Nanobody design against an AtzH-like domain-containing protein from Actinoplanes

The site on this Actinoplanes AtzH-like protein is mostly helical, with small residues scattered among long, charged side chains. The chemical problem is to fit a shallow surface closely while compensating any polar groups that lose their water. Both the structures and the binding verdicts here are computed, not measured.

Target sequence: MDADVIAEVGTAFEAYEKALIRNDVDAIIGFFAGDAVRYGLADMQIGLEEQRRWRLAQPPLPPGRRLKDTIIQAYGPDVAVVNTLFGYPGSEVLGRQSQTWVRLPEGWRIVAAHVSEPRGQPT

Starting nanobody: QVQLVESGGGLVQPGGRLRLSCAASGFEFEVSLMQWYRQSPGTERELVAAIFGLFDLTDYGDSVKGRFTISRDNAKTTVYLEMNSLKPEDTATYYCSATDESGKYWGRGTQVTVSS

Backbone model:
């Protein structure tokens, strides 16, 4: 098998985004490490149980999610960082998603995730 | 059954161009990483270009940047490699590859020969 970290992580990230778009909660949380920390726009989860509970309580994402300027950076054979902008039809605001992926015995997993949106100029 | 069938190889003069095609079937093409690799006799197989399905991120080997372009047509389940400004060093067997959650798949290859 090809050991190209960017290709492997990119494939896993693509599968994660597919699961997110179809709101497949079991598939989504399967991409996270058991102790992963996720900061959402207005929410936070430590570990899979908190994330599962939160996602089951949310409506599906709005349709038309698009990614822009996705960057995958490898740091050795077992660590990668994925950064992307994302948007929805009808909004000019692009969100930001950052994920740290590590190669664990069970496969590539997200250990840290952060989602943000730009705000107005601070004073 | 996964199938990847390359075509478009041939003999071309230095400075010329070719377009390779890879017709794909038997997997979820739209969400699969598609790649072109090449191998010359006595060398290791090397990555030429890569394109992801969901977000169309592309990547290129250093020796082909600016000369080669990868693209995909989801309706035709086909990935392309546009090769411009070809050099004798580009002579190789070119392989199409697909990667998804189930594994990595390879085509049989198509020969490109750049001869002065």
């Amino acid at each position: 098998m090809d050991a190209d970290v960017i290709a492997e992580v990119g494939t896993a990230f693509e599968a994660y985004e597919k699961a997110l778009i179809r709101n497949d909660v079991d598939a989504i949380i399967g991409f996270f490490a058991g102790d992963a920390v996720r900061y959402g726009l207005a929410d936070m989860q430590i570990g899979l149980e908190e994330q599962r509970r939160w996602r089951l309580a949310q409506p599906p994402l709005p349709p038309g999610r698009r990614l822009k300027d996705t960057i995958i950076q490898a740091y050795g054979p077992d660590v990668a960082v994925v950064n992307t902008l994302f948007g929805y039809p009808g909004s000019e605001v692009l969100g930001r998603q950052s994920q740290t992926w590590v190669r664990l015995p069970e496969g590539w997993r997200i250990v840290a995730a952060h989602v943000s949106e730009p705000r107005g100029q601070p004073t | 059954q996964v199938q990847l069938v390359e075509s478009g190889g041939g003999l071309v003069q230095p400075g010329g161009r070719l377009r390779l095609s890879c017709a794909a079937s038997g997997f979820e093409f739209e969400v699969s990483l598609m790649q072109w690799y090449r191998q010359s006799p006595g060398t290791e197989r090397e990555l030429v270009a890569a394109i992801f399905g969901l977000f169309d991120l592309t990547d290129y080997g250093d020796s082909v940047k600016g000369r080669f372009t990868i693209s995909r047509d989801n309706a035709k389940t086909t990935v392309y490699l546009e090769m411009n400004s070809l050099k004798p060093e580009d002579t190789a067997t070119y392989y199409c590859s697909a990667t998804d959650e189930s594994g990595k798949y390879w085509g049989r290859g198509t020969q490109v020969t750049v001869s002065s």

Numbering is sequential along each chain, with no antibody scheme, and every swap is in the binder. The starting design, which has no reliable predicted placement on the target, is the first running best.

Round 1. F52->W changes a CDR2 residue with no assignable contacts. This binder is predicted to underperform the running best. Its placement is also uncertain, so contacts cannot explain the decline, and F52 stays.

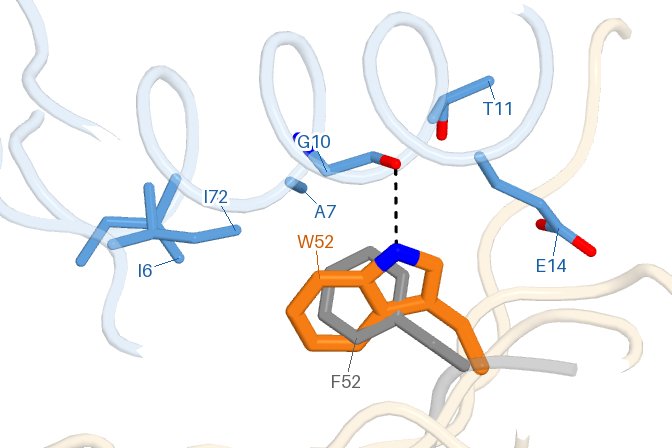
F52->W near target A7, G10, T11 and E14, with the old side chain gray, the new one orange and target residues blue. These views use one predicted model apiece and draw its polar contacts as dashes; the text follows the consensus of the predictions, so the two can differ.

Round 2. Q35->R/L54->I/F55->Y alters one CDR1 and two CDR2 residues, none with known partners. The computed verdict is unfavorable. The added charge, shifted branch and new hydroxyl leave the binding mode unresolved, and the swaps are dropped.

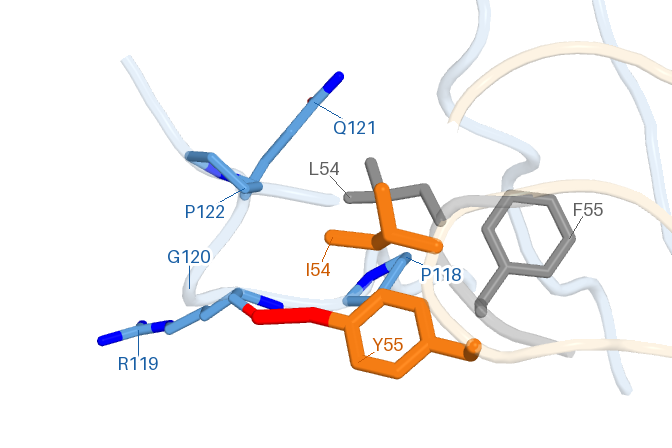
F55->Y and L54->I near target P118 through P122, with the old binder laid onto the new pose.

Round 3. E30->D/F55->I/T99->V changes one residue in each CDR, again with no established contacts. Predicted binding improves greatly, and this becomes the running best. A well-defined complex appears, with I55 against target F13, E14 and T70 and its backbone hydrogen-bonded to E14. V99 grazes target T11, while D30 has no consistent partner. Isoleucine may fit where the ring could not, but the swaps share the credit.

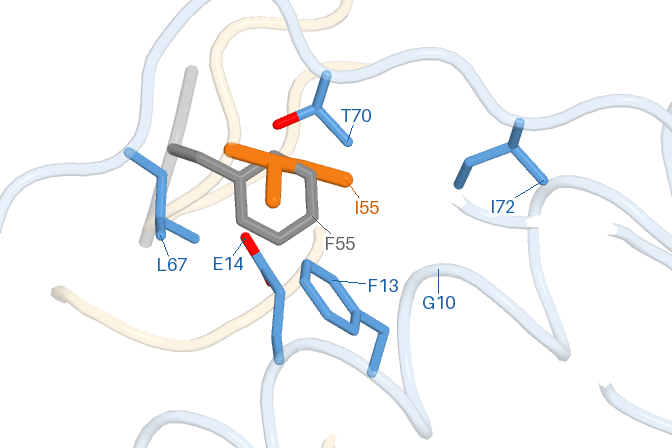
F55->I among target F13, E14, L67, T70 and I72.

Round 4. E28->D shortens a CDR1 acid that forms salt bridges with target K18 and R22. The variant is predicted to match the running best. D28 keeps K18 and loses R22, suggesting that the R22 pairing adds little. E28 is retained.

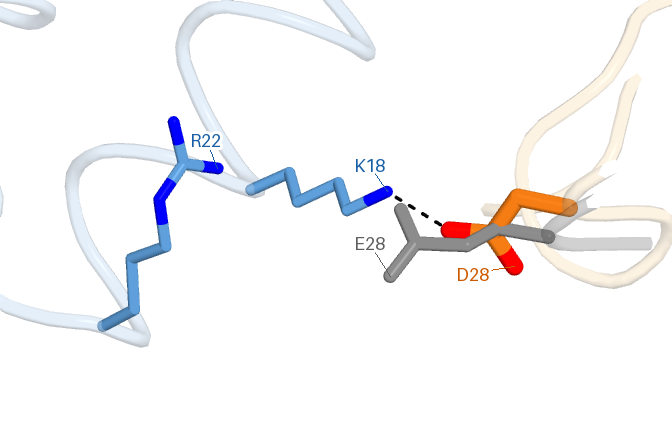
E28->D beside target K18 and R22.

Round 5. F52->Y adds a hydroxyl to the ring lying against target G10 and E14. The computed verdict is strongly unfavorable. The binder no longer has a dependable placement. Glycine leaves the helix backbone exposed to close contact, and there may be no room or partner for the hydroxyl. F52 stays.

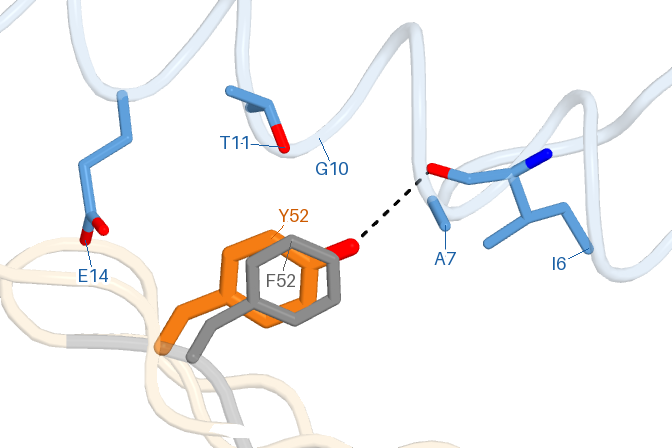
F52->Y near target A7, G10, T11 and E14.

Round 6. I55->V trims the side chain touching target F13, E14 and T70. Predicted binding deteriorates sharply, and the complex becomes ill-defined. Valine perhaps gives up nonpolar reach without offering another interaction in exchange. I55 is kept.

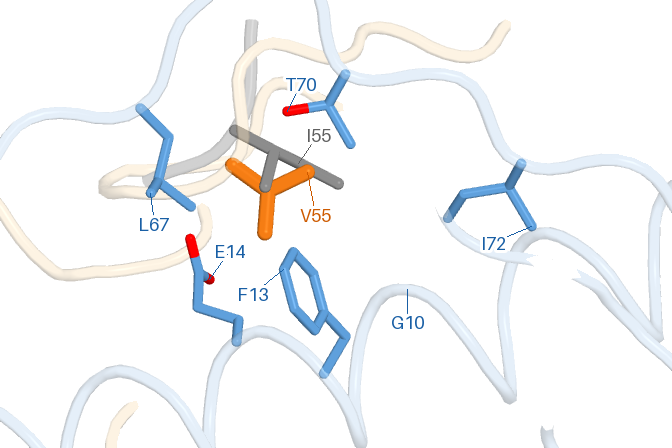
I55->V near target F13, E14, L67 and T70.

Round 7. V31->T/F52->Y/I55->Y/L57->F replaces residues touching, respectively, target K18, G10/E14, F13/E14/T70 and I72. This binder is predicted to fall far below the running best and is set aside. No convincing arrangement emerges. F52->Y is damaging enough alone, so little can be learned about the other swaps.

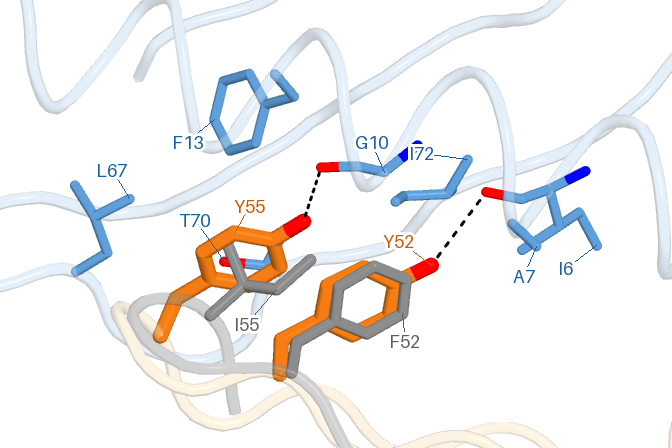
I55->Y and F52->Y near target G10, F13, T70 and I72.

Round 8. F52->V puts a small, branched side chain in place of the ring on target G10 and E14. The computed verdict is strongly unfavorable, and F52 remains. The placement is again unreliable, possibly because valine is too short to reach the helix at G10.

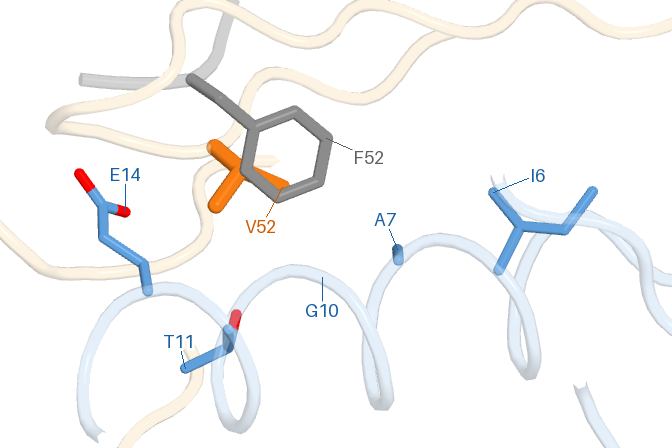
F52->V near target A7, G10, T11 and E14.

Round 9. V31->L/F52->M/I55->D changes the contacts with target K18, G10/E14 and F13/E14/T70. Binding probably deteriorates greatly in the model, and the variant is discarded. No trustworthy complex forms. D55 would bring a negative charge near target E14, a plausible but unisolated cause.

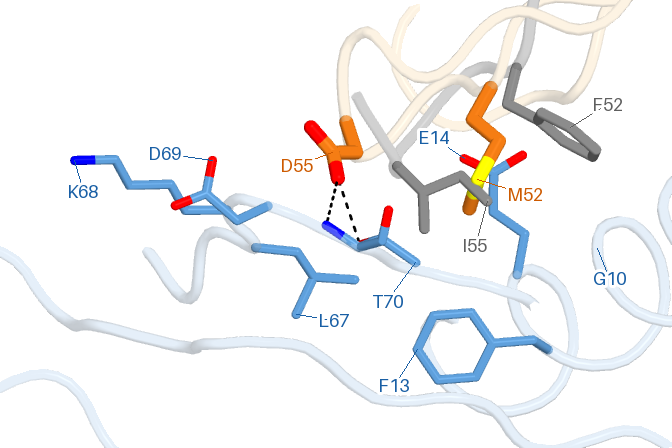
I55->D and F52->M near target G10, F13, E14 and T70.

Round 10. E101->L replaces a CDR3 acid resting on target A15. This binder is predicted to outperform the running best and takes its place. L101 covers target A12, A15 and F31, a nonpolar patch that likely suits leucine better than a carboxylate needing water. Elsewhere, binder D30 gains a salt bridge with target K18, and binder V31 reaches target E14.

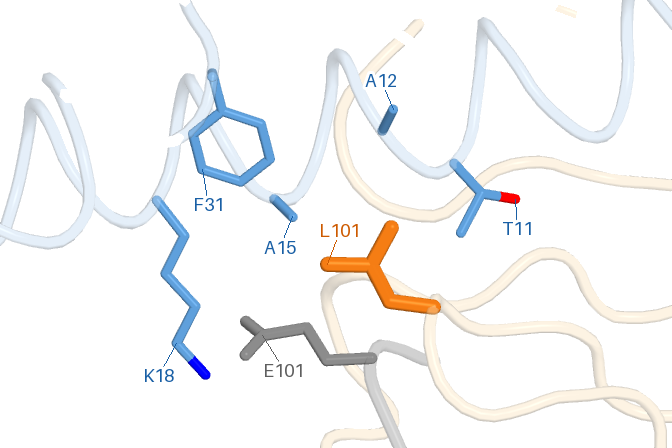
E101->L among target T11, A12, A15 and F31.

Round 11. L33->T/F52->L/L57->I/D100->T replaces residues on target A7, G10/E14 and I72, plus one that skims T11. The computed verdict is favorable, and all four carry forward. T33 still touches target A7, now hydrogen-bonds to its backbone, and bonds to target T11 through both side chain and backbone. L52 retains the ring's partners, I57 adds target T70, and T100 remains marginal. Binder V31, Y37 and I55 gain target A15, D4 and L67, respectively, while binder L54 stops leaning on E14. The T33 network is an attractive explanation, though it is not tested alone.

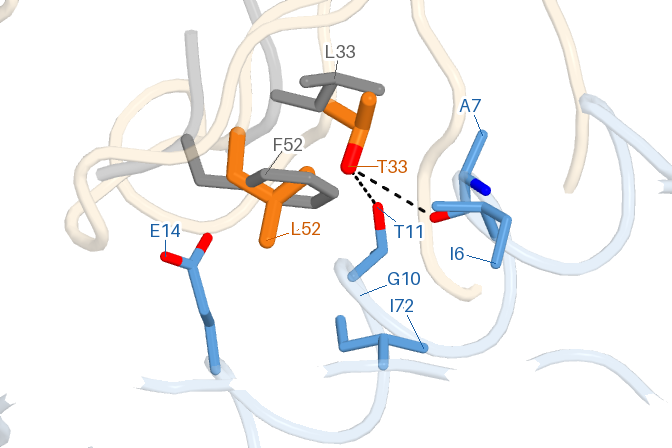
F52->L and L33->T near target A7, G10, T11 and E14.

Round 12. I55->S removes a side chain nestled against target F13, E14, L67 and T70, at a position whose backbone bonds to E14. Predicted binding improves, giving a new running best. S55 keeps the backbone bond and adds a side-chain hydrogen bond to target E14. That apparently outweighs the lost packing, an exchange valine could not offer. The gain comes even though binder L52 and G53 lose interactions with target E14, and binder Y37 loses its bond to target D4.

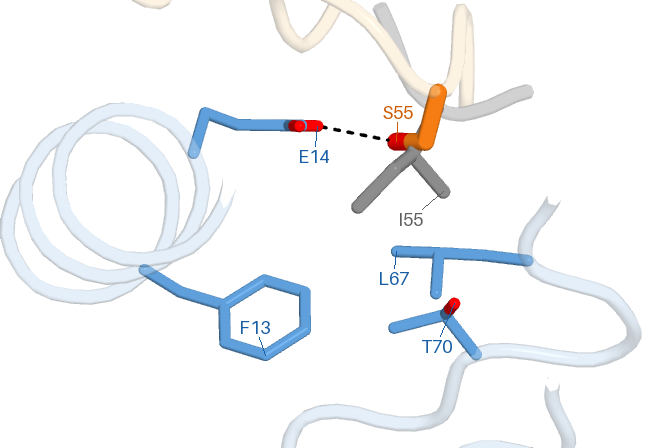
I55->S beside target F13, E14, L67 and T70.

Round 13. L101->W enlarges the residue covering target T11, A12, A15 and F31. This binder is predicted to underperform the running best by a wide margin. W101 keeps A12 and F31 but loses T11 and A15, suggesting that the rigid indole cannot follow the helix surface. The hydrogen bonds from binder Y37 and G53 return without rescuing it, and L101 stays.

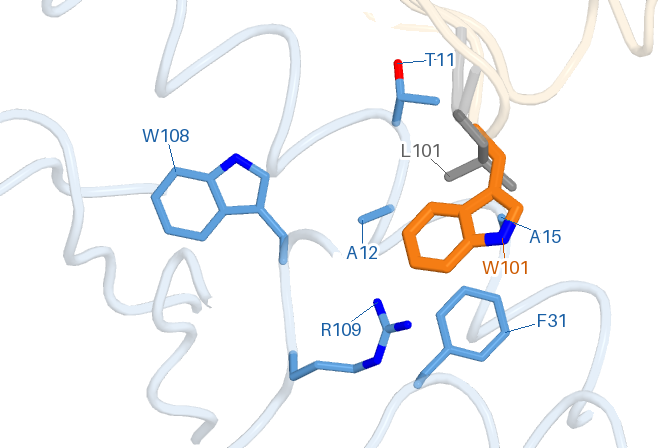
L101->W near target T11, A12, A15, F31 and W108.

Round 14. T33->A/G53->A/L101->E changes the residue bonded to target A7 and T11, a glycine brushing E14, and the leucine on the A12/A15/F31 patch. The computed verdict is strongly unfavorable, and none is kept. A33 retains its A7 contact and backbone bond to T11 but lacks the hydroxyl's bonds, while E101 touches only A15. A53 meets target E14, binder S55 loses its side-chain bond there, and binder Y37 regains target D4. Undoing round 10 probably contributes, alongside the lost hydrogen bonds.

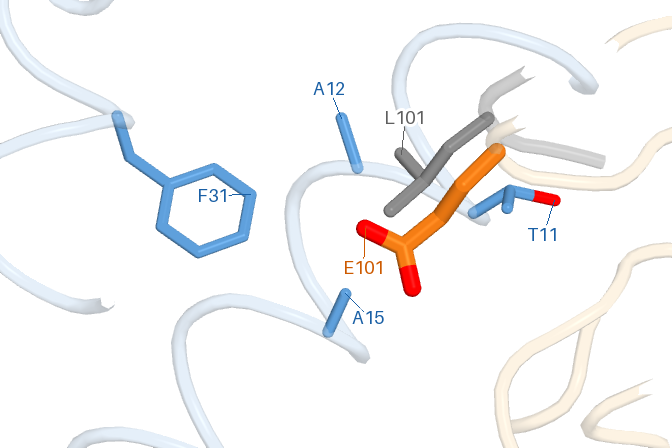
L101->E near target T11, A12, A15 and F31.

Round 15. E28->K/V31->R/T33->S/G53->R alters the salt bridge to target K18, the valine on E14/A15/K18, the threonine bonded to A7/T11, and the glycine near E14. Predicted binding deteriorates severely, so the running best stands. The binder cannot be placed with confidence. Positive charges at 28 and 31 may repel target K18, though no swap can be singled out.

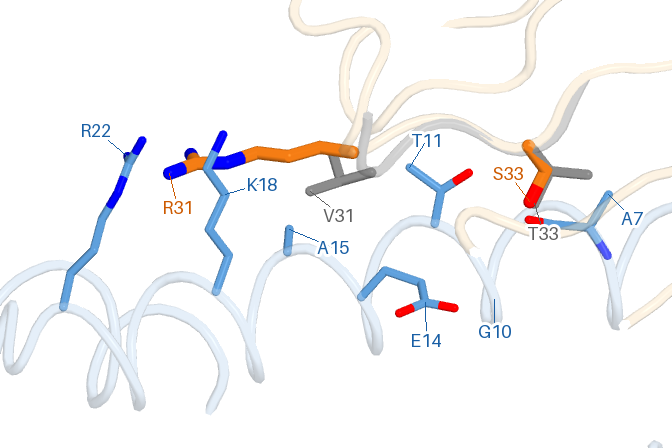
T33->S and V31->R near target A7, T11, E14 and K18, with the variant laid onto the earlier design's pose.

Round 16. E28->D/S55->I/I57->L changes residues engaging target K18, E14 and T70, respectively. This binder is predicted to underperform the running best and is dropped. D28 keeps its salt bridge, but binder D30 loses its own, and L57 only grazes T70. I55 recovers its earlier packing, and binder L52 and G53 re-engage target E14. Giving up the serine hydroxyl, which reverses round 12, could account for the decline.

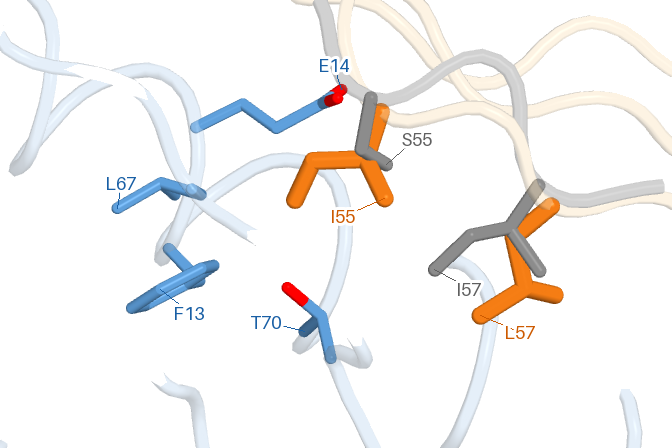
S55->I and I57->L near target F13, E14, L67 and T70.

Round 17. S55->I/T58->K/L101->I replaces the serine bonded to target E14, a CDR2 threonine with no lasting contact, and the leucine on T11/A12/A15/F31. The computed verdict is unfavorable, and the swaps are not adopted. K58 finds no partner, and I101 misses target F31. I55 packs as before, with binder L52 and G53 back on target E14 and binder I57 reaching I72. Because the serine is also lost, the cost of I101 remains uncertain.

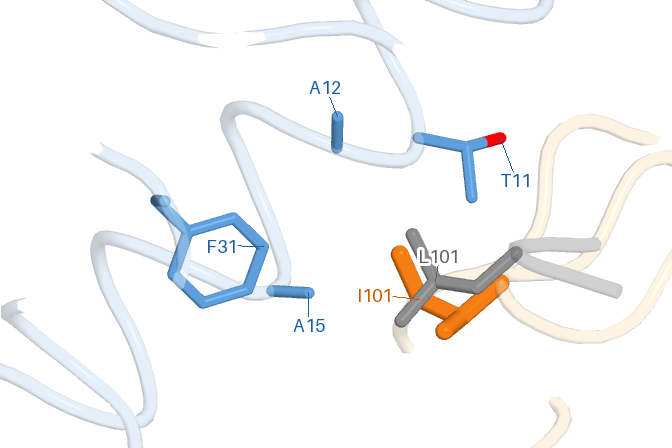
L101->I among target T11, A12, A15 and F31.

Round 18. E28->K/S32->T/L52->S/T100->R changes the acid paired with target K18, the leucine on G10, and two residues that lightly touch T11. Binding probably deteriorates greatly in the model, leaving the running best unchanged. No reliable interface remains. Charge reversal opposite K18 and loss of nonpolar cover over G10 are both plausible causes.

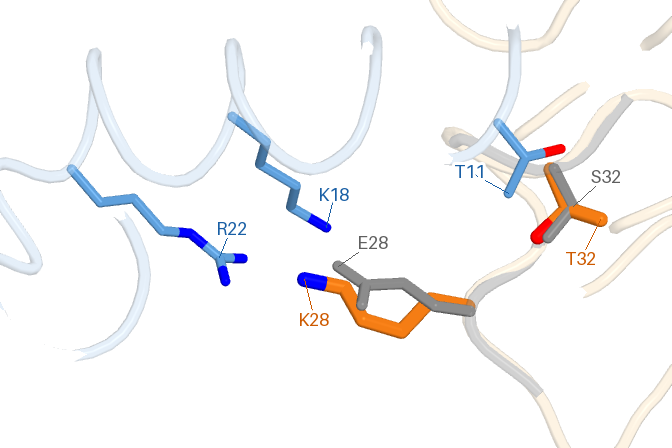
E28->K and S32->T near target T11, K18 and R22, with the variant laid onto the earlier design's pose.

Round 19. L52->F restores the original ring where leucine rests on target G10. This binder is predicted to underperform the running best, so L52 stays. F52 touches target I6 and I72 as well as G10, so the contacts alone do not explain the loss. Leucine may simply let the neighboring residues seat better.

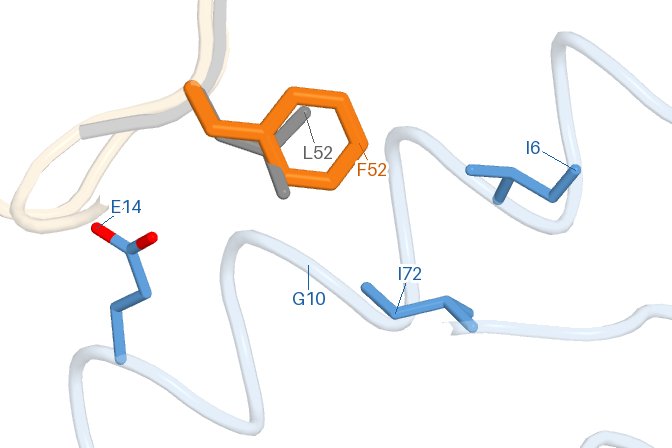
L52->F near target I6, G10, E14 and I72.

The overall best is the round 12 design, carrying E30->D/L33->T/F52->L/F55->S/L57->I/T99->V/D100->T/E101->L. It has a confidently modelled interface and is predicted to bind far better than the start.

Final nanobody: QVQLVESGGGLVQPGGRLRLSCAASGFEFDVSTMQWYRQSPGTERELVAAILGLSDITDYGDSVKGRFTISRDNAKTTVYLEMNSLKPEDTATYYCSAVTLSGKYWGRGTQVTVSS

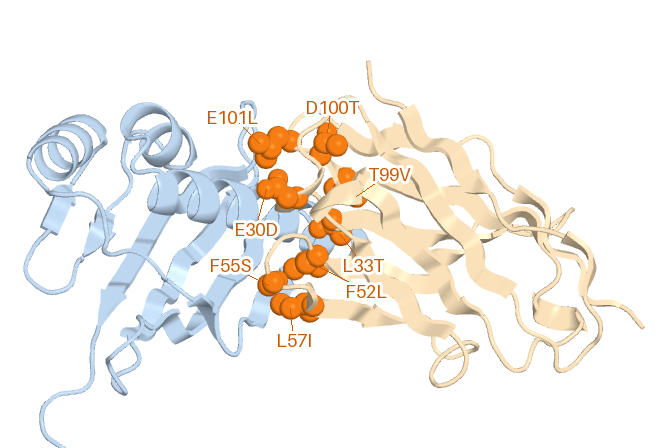
The final complex, with the target pale blue, the binder pale orange and side chains that differ from the start as orange spheres.

The predictions favor compact side chains fitted along the target helix. The best-supported choices are binder L101 on the target's A12/A15/F31 patch, L52 over target G10, and S55 hydrogen-bonded to target E14, which the binder backbone at 54 and 55 also engages. Binder T33 supplies a hydroxyl for target A7 and T11, though its evidence comes from combined swaps. Binder V31, I57 and V99 add modest nonpolar contacts around target A15, T70 and A7/E8, respectively. At the edges, binder acids at 28 and 30 pair with target K18, and binder K104 pairs with target D4.

The predictions disfavor aromatic bulk or valine at binder position 52, valine at 55, and tryptophan or glutamate at 101. Positive charge facing target K18 and an acid facing target E14 also look risky, although neither is tested alone. A longer list of contacts is no guarantee of stronger predicted binding, and here a well-placed hydroxyl can be worth more than extra nonpolar surface.